# Designing a minibinder for a DUF5753 protein

The target is a DUF5753 domain-containing protein from Saccharopolyspora.

Target sequence: MPGLLQAADYARAVFRIQAELLQAPDSDIEASVRVRLQRQQVLYQGKEIELIVSQHALQHPVAPPDAMLGQLDRLVSAVDIPGLRFGVLPAFRRLPNITMNGFTMFDDLVQVEHVSAELTIDDPEQVAIYHRLMDRLWLVACEGDEARAILHQLAAEYRHQTEG

Starting binder sequence: SGERLYRVEARYRSETVDPGEKLKEVRAIVERHGAVVRAVVAKTGLLEVLIEVLLASRDVDIGAVVSDLEADPDVQEVVATELPN

Structure prediction before any mutation:
């Protein structure tokens, strides 16, 4: 799940998991959340940003249901952010390529999610490869109302869990 | 042949720097000293940004590159390592 669109409670859960994985019990989770939220200012700086999330990644809870609901609400709001092209890869749609890691593109950069870190890459040859992949993903991604429909369906599933 | 390879590692607190902007700044410093950037990546961890550069040059003053990087008030550490060629 790309950090640029993470809600605070979702990011906190992710950082706690990551701190345990990296055996870093002294890490300051609240500072990490604060830094992640501060970096989201790029969404409002007039940049053209491309961001696609997979439906199946949102179906795997990494946080309690209420935090997952807050995260889904954040993604619904993201559909309307000016300068952001946001999409959802629907479950069971045939993909044009294998995608192992989430990534975000803006300016002449790609940011790629890896196990122990987020990688920022500006190499023109590598960026061009990610651009071609993103263009192919846009052929099958859901945007606008179709993306909202997927997100609302996922939210209904998580809401059912909190009502039980 | 006379071309030398270095790995330069610059570490920053993630709360004070943007990894994309800092990556571009580090690349510019290296290139200003006449070296060729063979690879560069920013690695953003929990509270740290690491900029890792592989550079090549016949005559780079690696000490001057390190000094320019260390002049950044946000830097925590700069390490340059010469690599086998």
């Amino acid at each position: 799940m790309p950090g640029l669109l993470q809600a605070a409670d979702y990011a906190r859960a992710v950082f706690r998991i990551q701190a345990e994985l990296l055996q870093a019990p002294d890490s300051d989770i609240e500072a990490s959340v604060r830094v992640r939220l501060q970096r989201q200012q790029v969404l409002y700086q007039g940049k053209e940003i491309e961001l696609i999330v997979s439906q199946h990644a949102l179906q795997h809870p990494v946080a309690p249901p209420d935090a997952m609901l807050g995260q889904l609400d954040r993604l619904v709001s993201a559909v309307d952010i000016p300068g952001l092209r946001f999409g959802v890869l629907p479950a069971f749609r045939r993909l044009p390529n294998i995608t192992m890691n989430g990534f975000t593109m803006f300016d002449d950069l790609v940011q790629v999610e890896h196990v122990s870190a987020e990688l920022t890459i500006d190499d023109p040859e590598q960026v061009a490869i990610y651009h071609r992949l993103m263009d192919r993903l846009w052929l099958v991604a859901c945007e606008g109302d179709e993306a909202r429909a997927i997100l609302h369906q996922l939210a209904a599933e998580y809401r059912h869990q909190t009502e039980g | 042949s006379g071309e030398r390879l270095y790995r330069v590692e610059a570490r920053y607190r993630s709360e004070t720097v943007d990894p994309g902007e800092k990556l571009k700044e580090v690349r510019a410093i290296v290139e200003r000293h006449g070296a060729v950037v063979r690879a560069v990546v920013a690695k953003t961890g929990l509270l740290e940004v690491l900029i890792e550069v592989l550079l090549a040059s016949r005559d780079v003053d690696i000490g001057a590159v390190v000094s320019d990087l260390e002049a950044d008030p946000d830097v925590q550490e700069v390490v340059a390592t010469e690599l086998p060629n």

Every structure and binding outcome here is computed, not measured.

## The binder's first helix and second strand

Q: Round 1 makes L23V+A39E, in the first helix and second strand. What follows?

A: The result is a better predicted binder, and both swaps are kept. Binder Leu23 lay against target Thr120 and Asp122, while the shorter Val23 touches only Asp122. Position 39 makes no lasting contact either way, but binder Pro19 now meets target Arg39. A smaller residue at 23 may let the helix settle more comfortably, though neither swap can take sole credit.

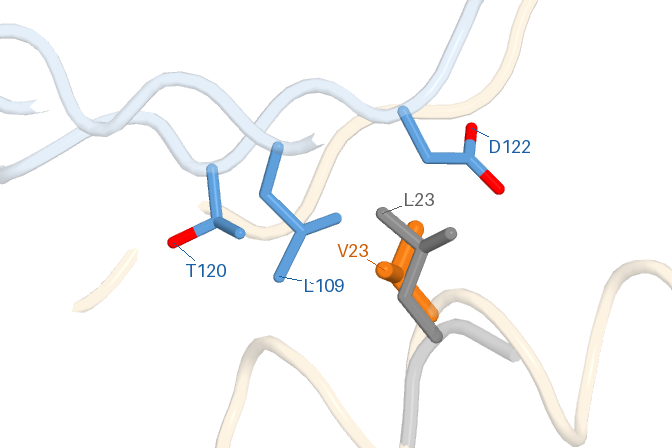
L23V near target Leu109, Thr120 and Asp122, with the old side chain in gray, the new one in orange and target residues in blue. Each close-up shows one of several predicted models, with close polar atoms joined by dashes; the text follows the consensus of the predictions, so the two can differ.

Q: How does S14Q+V41L, in a loop and the second strand, compare with the best design so far?

A: Predicted binding is reduced. Binder Gln14 keeps the backbone hydrogen bond to target Arg39 and adds contact with Val35, while binder Leu41 reaches target Ile121 as well as Leu119. However, binder Leu46 loses target Gln18 and Leu22, binder Leu47 loses Ala31, and both now touch Ser27. The larger side chains may gain locally at the expense of the fit elsewhere.

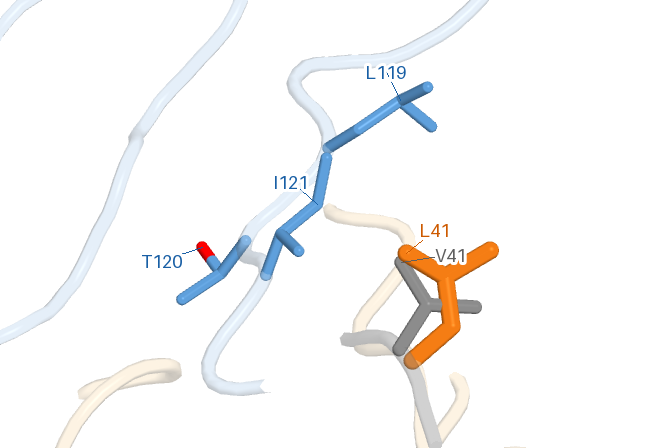
V41L beside target Leu119, Thr120 and Ile121.

Q: What comes of R27E+K43L, in the same helix and strand?

A: This is a much poorer predicted binder. Binder Arg27 formed a salt bridge with target Asp122, and Glu27 puts a negative charge beside that acid instead. Binder Leu43 still rests against target Leu119, as the lysine did, and binder Lys24 loses target Leu109. Turning attraction into repulsion is a likely cause, though the swap at 43 may contribute.

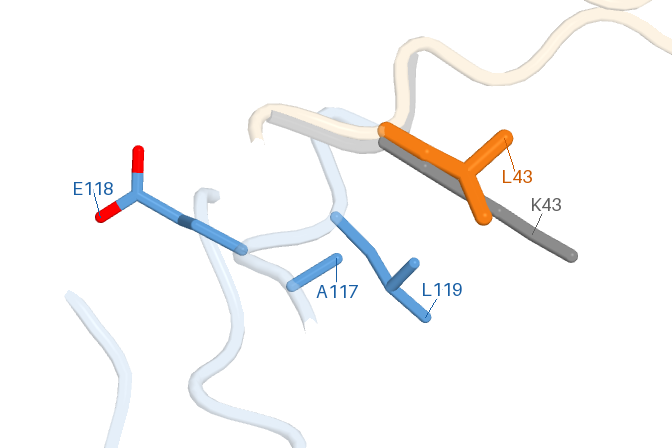
K43L with target Ala117, Glu118 and Leu119.

## The binder's loops and their neighbors

Q: Round 4 changes two loops with S14G+L47K. How does it fare?

A: The pair is expected to hurt binding. Binder Gly14 retains the backbone hydrogen bond to target Arg39. Binder Leu47 sat against target Ala31 and Ser32, whereas Lys47 touches Ser27 instead. A charged side chain may suit leucine's spot poorly, and glycine may loosen its loop, but the effects cannot be separated.

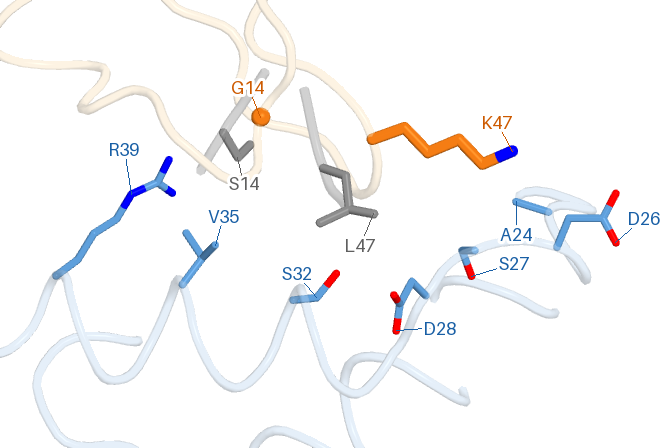
S14G+L47K among target residues including Ser27, Asp28, Ser32, Val35 and Arg39.

Q: What does L46A do in the loop after the second strand?

A: Predicted binding is essentially unchanged, and the swap is not kept. Binder Leu46 touched target Phe15, Gln18, Ala19 and Leu22, with a backbone hydrogen bond to Ser32. Ala46 retains only Phe15. Binder Ser14 gains a hydrogen bond to target Arg39, while binder Val17 and Pro19 lose that residue and Lys24 loses target Leu109. The contacts do not explain why so much loss is tolerated, but leucine's bulk appears dispensable.

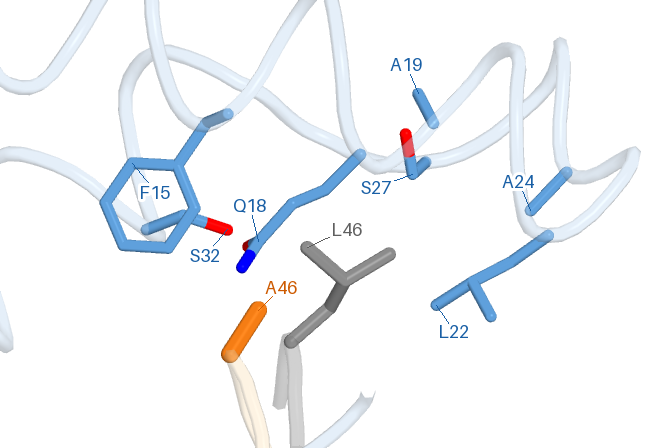
L46A facing target Phe15, Gln18, Ala19, Leu22 and Ser32.

Q: And V23R+L46T, in the helix and that loop?

A: Predicted binding is sharply reduced. The binder can no longer be placed reliably, so its new contacts are unknown. Binder Val23 had fitted against target Asp122, and Leu46 against the patch around target Phe15. Arginine might seem a good partner for aspartate, but it could be too long for this space. The polar, branched Thr46 could also be responsible.

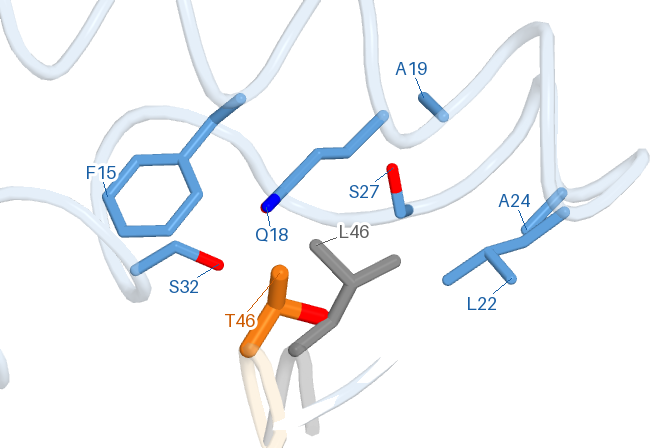
L46T with target Phe15, Gln18, Ala19, Leu22 and Ser32.

Q: What is the effect of T44N in the second strand?

A: It is predicted to be harmless but brings no gain, so threonine stays. Binder Asn44 makes the same backbone-to-backbone hydrogen bond with target Glu118. Strands pair through main-chain atoms, which probably explains the tolerance. Nearby, binder Leu47 gains target Asp28, and Leu46 loses target Gln18 and Leu22.

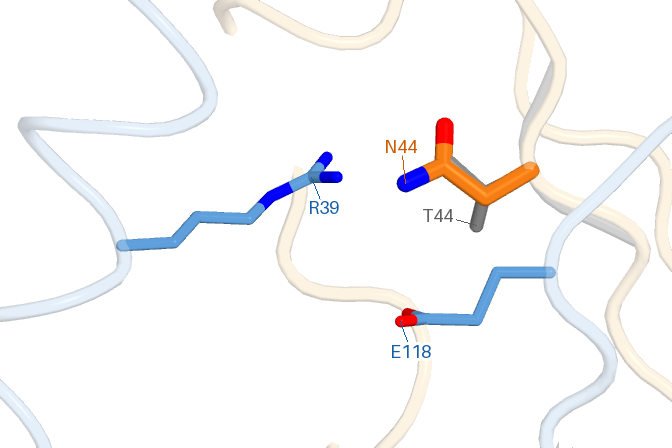
T44N near target Arg39 and Glu118.

Q: Round 8 combines E15L+V23K, in a loop and the helix. What happens?

A: The combination is predicted to impair binding severely. Binder Glu15 had lain against target Val35, and Val23 against target Asp122, but the model now finds no dependable arrangement of the two proteins. Both designs with a long, positive residue at 23 fare badly, which suggests crowding. Each carries another swap, however, so Leu15 may share the blame here.

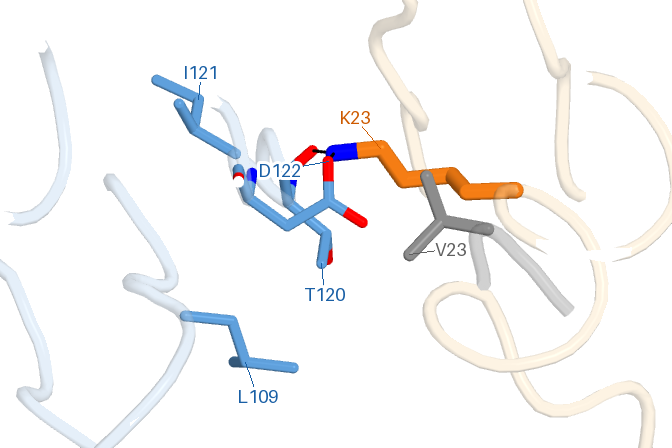
V23K beside target Leu109, Thr120, Ile121 and Asp122.

## The second strand and the loop beyond it

Q: How does the strand swap V40S turn out?

A: Predicted binding is improved, and this becomes the best design so far. Binder Val40 only grazed target Asp122, whereas Ser40 hydrogen bonds to it. Binder Arg27 also gains a salt bridge with target Asp123. A small hydroxyl plausibly suits this acidic loop better than a greasy side chain does. The gain comes even though binder Leu46 loses target Gln18, Leu22 and its hydrogen bond to Ser32.

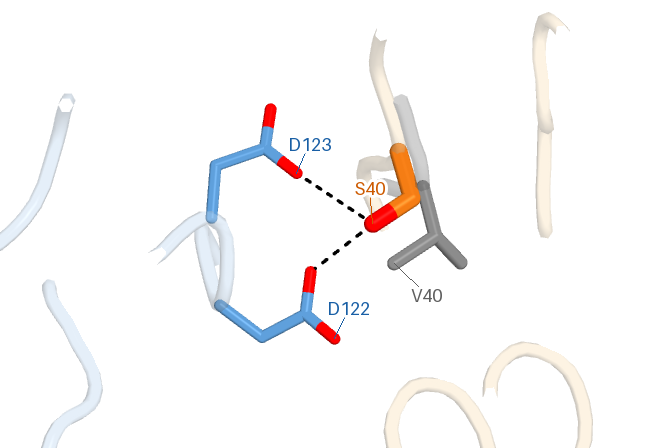
V40S next to target Asp122 and Asp123.

Q: With Ser40 in place, what does L46Y do?

A: It is predicted to be harmful. Binder Leu46 touched target Phe15 and Ala19, but Tyr46 lies against Ser27 and Asp28. Binder Lys24 also trades its hydrogen bond to the backbone of target Asp107 for a salt bridge with Asp108. Since alanine was tolerated, the trouble may be accommodating a large ring rather than losing leucine's contacts.

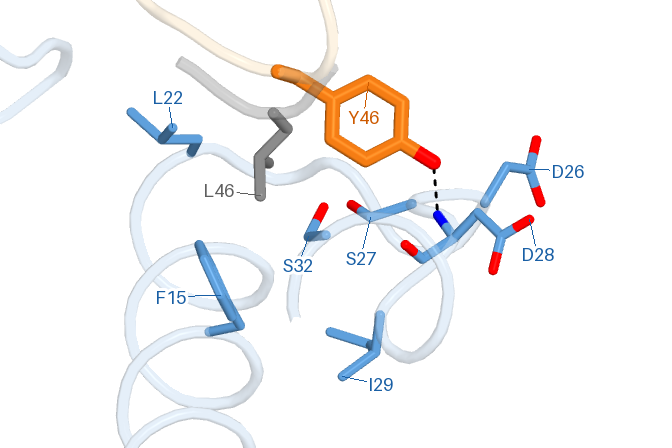
L46Y among target residues including Phe15, Leu22, Ser27, Asp28 and Ser32.

Q: Round 11 makes the strand swap K43Q. What is the outcome?

A: The design is a poorer predicted binder. Binder Gln43 contacts target Leu119 just as Lys43 did. Binder Leu46 regains its backbone hydrogen bond to target Ser32, while Leu47 loses target Ala31. These shifts do not clearly explain the result. Lysine's charge may suit an acidic neighborhood that includes target Glu118, although no salt bridge is seen.

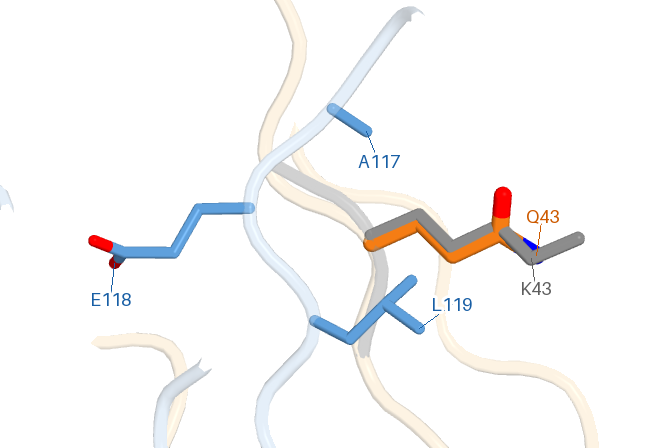
K43Q alongside target Ala117, Glu118 and Leu119.

## The helix and the end of the strand

Q: What happens when the helix and loop change together in G20V+L46Y?

A: The pair is expected to hurt binding badly. Binder Gly20 only brushed target Leu109 and Thr120. Val20 presses against Leu109, while binder Lys24 loses both Leu109 and Asp107 and pairs with target Asp108. Binder Tyr46 now keeps target Phe15 and Ala19, adding Ala24, Ile29 and a backbone hydrogen bond to Ser32. The drop exceeds that for L46Y alone, suggesting that valine crowds the spot where the helix approaches the target.

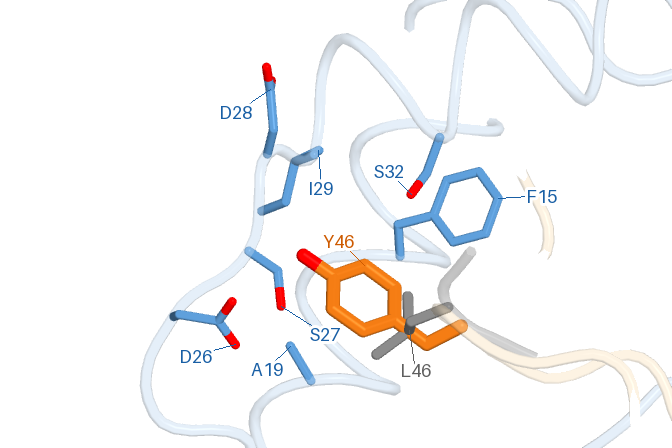
L46Y with target residues including Phe15, Ala19, Ile29 and Ser32.

Q: How does P19T, in the helix, fare?

A: Predicted binding is greatly reduced by this single swap. Binder Pro19 rested against target Arg39, and with threonine the binder's position becomes too uncertain to read contacts. Proline's rigid ring may both shape this end of the helix and offer a surface for the arginine to lie on.

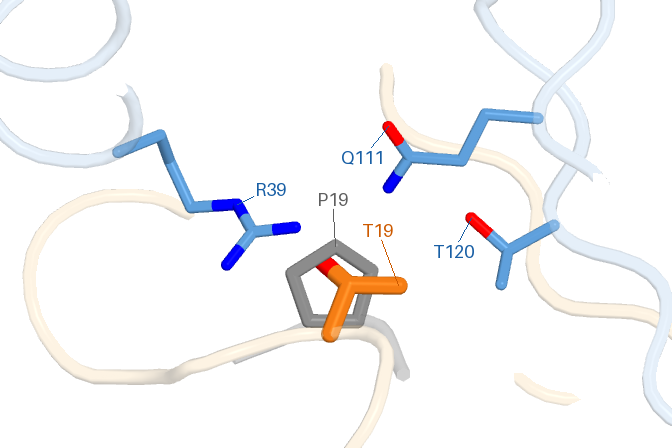
P19T near target Arg39, Gln111 and Thr120.

Q: Round 14 pairs a loop swap with a strand swap, T16E+G45I. What results?

A: Together they are predicted to improve binding, and both are carried forward. Binder Gly45 scarcely reached target Ser116 and Ala117, whereas Ile45 sits against Ala117. Binder Leu47 also gains target Asp28. Position 16 has no persistent contact before or after. Isoleucine favors strands and adds nonpolar surface, making it the more plausible contributor, but it is not tested alone.

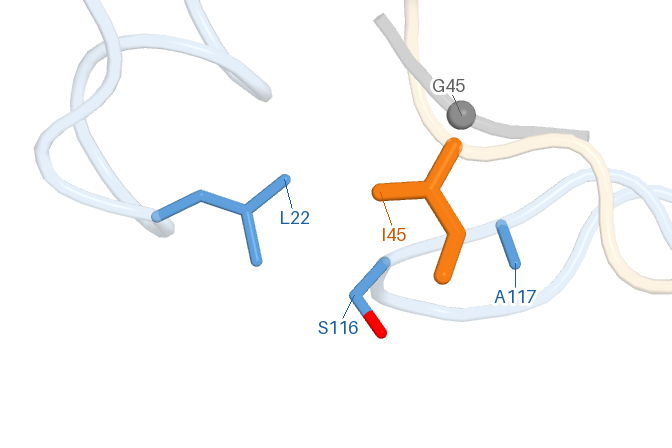
G45I with target Leu22, Ser116 and Ala117.

## The loop at 14 and the binder's outer positions

Q: What do the loop swaps S14A+D59T change?

A: Predicted binding stays about level, and neither is adopted. Binder Ala14 keeps the hydrogen bond to target Arg39, which uses the backbone and so needs no serine hydroxyl. Binder position 59 makes no regular contact with the target as either residue.

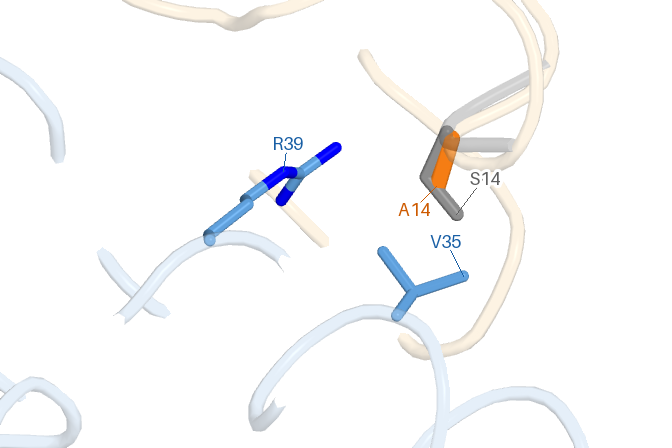
S14A near target Val35 and Arg39.

Q: What about Y6F+D74K, in the first strand and a later loop?

A: The pair is predicted to be harmless, with no real benefit, and is set aside. Neither binder position engages the target before or after, which probably explains why removing a hydroxyl and reversing a charge matter so little.

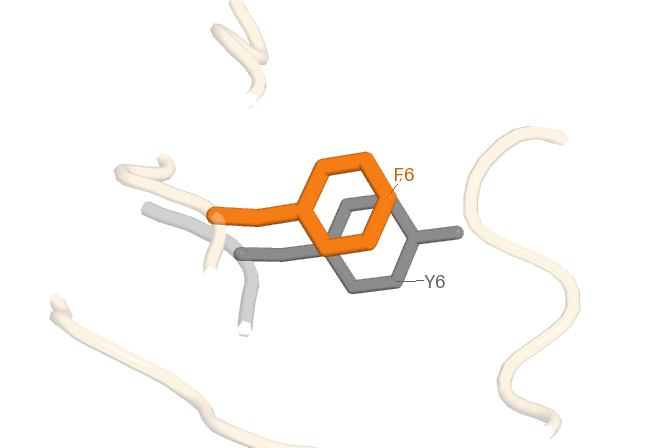
Y6F, with no target residue close enough to draw.

Q: What does D59T do alone?

A: Predicted binding is effectively unchanged, so aspartate remains. Binder position 59 again stays clear of the target. This suggests that round 15 was not hiding two opposing effects, and that Ala14 is itself tolerated.

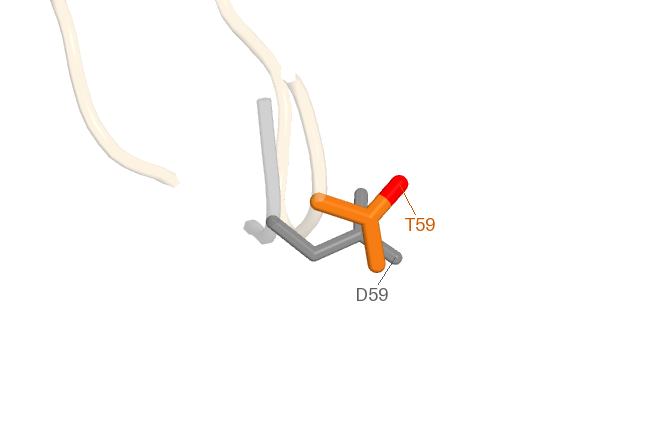
D59T, with no target residue near enough to show.

## What the target wants

The best design overall comes from round 14 and carries T16E+L23V+A39E+V40S+G45I. It is a far better predicted binder than the start, with a confidently modelled interface.

Final binder sequence: SGERLYRVEARYRSEEVDPGEKVKEVRAIVERHGAVVRESVAKTILLEVLIEVLLASRDVDIGAVVSDLEADPDVQEVVATELPN

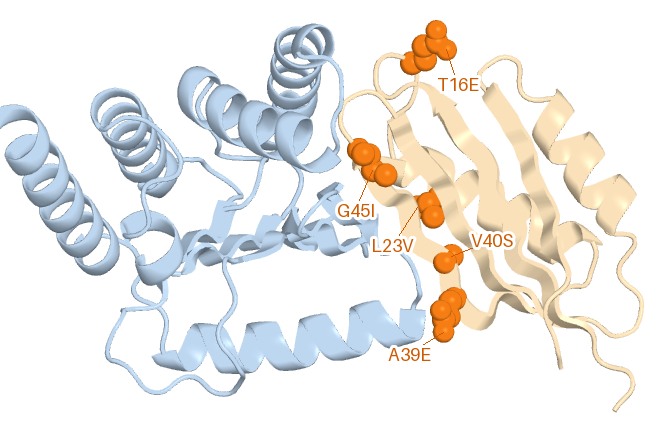
The final complex, with the target in pale blue, the binder in pale orange and side chains that differ from the start as orange spheres.

The predictions favor a binder strand running alongside the target's, with binder Ala42 and Thr44 bonding through their backbones to target Thr120 and Glu118. Binder Val41 and Lys43 cover target Leu119, with lysine preferred over glutamine, and nonpolar Ile45 meets target Ala117.

At the target's acidic Asp122 and Asp123, they favor a positive Arg27, a small hydrogen-bond donor at 40 and a compact residue at 23. The binder helix does best with Pro19 against target Arg39 and tiny Gly20, while Lys24 reaches target Asp107 and Leu109.

Along the target's helices, binder residues 14 and 17 hold Arg39 through their backbones, and Glu15 touches Val35. Binder Leu46 meets target Phe15 and Ala19, though alanine is tolerated there, and nonpolar Leu47 lies against target Asp28, Ala31 and Ser32.

The predictions argue against threonine at 19, glutamine at 43 and tyrosine at 46. On the weaker evidence of paired swaps, they also discourage an acid at 27, long positive residues at 23, added bulk at 20 or 41, and lysine at 47.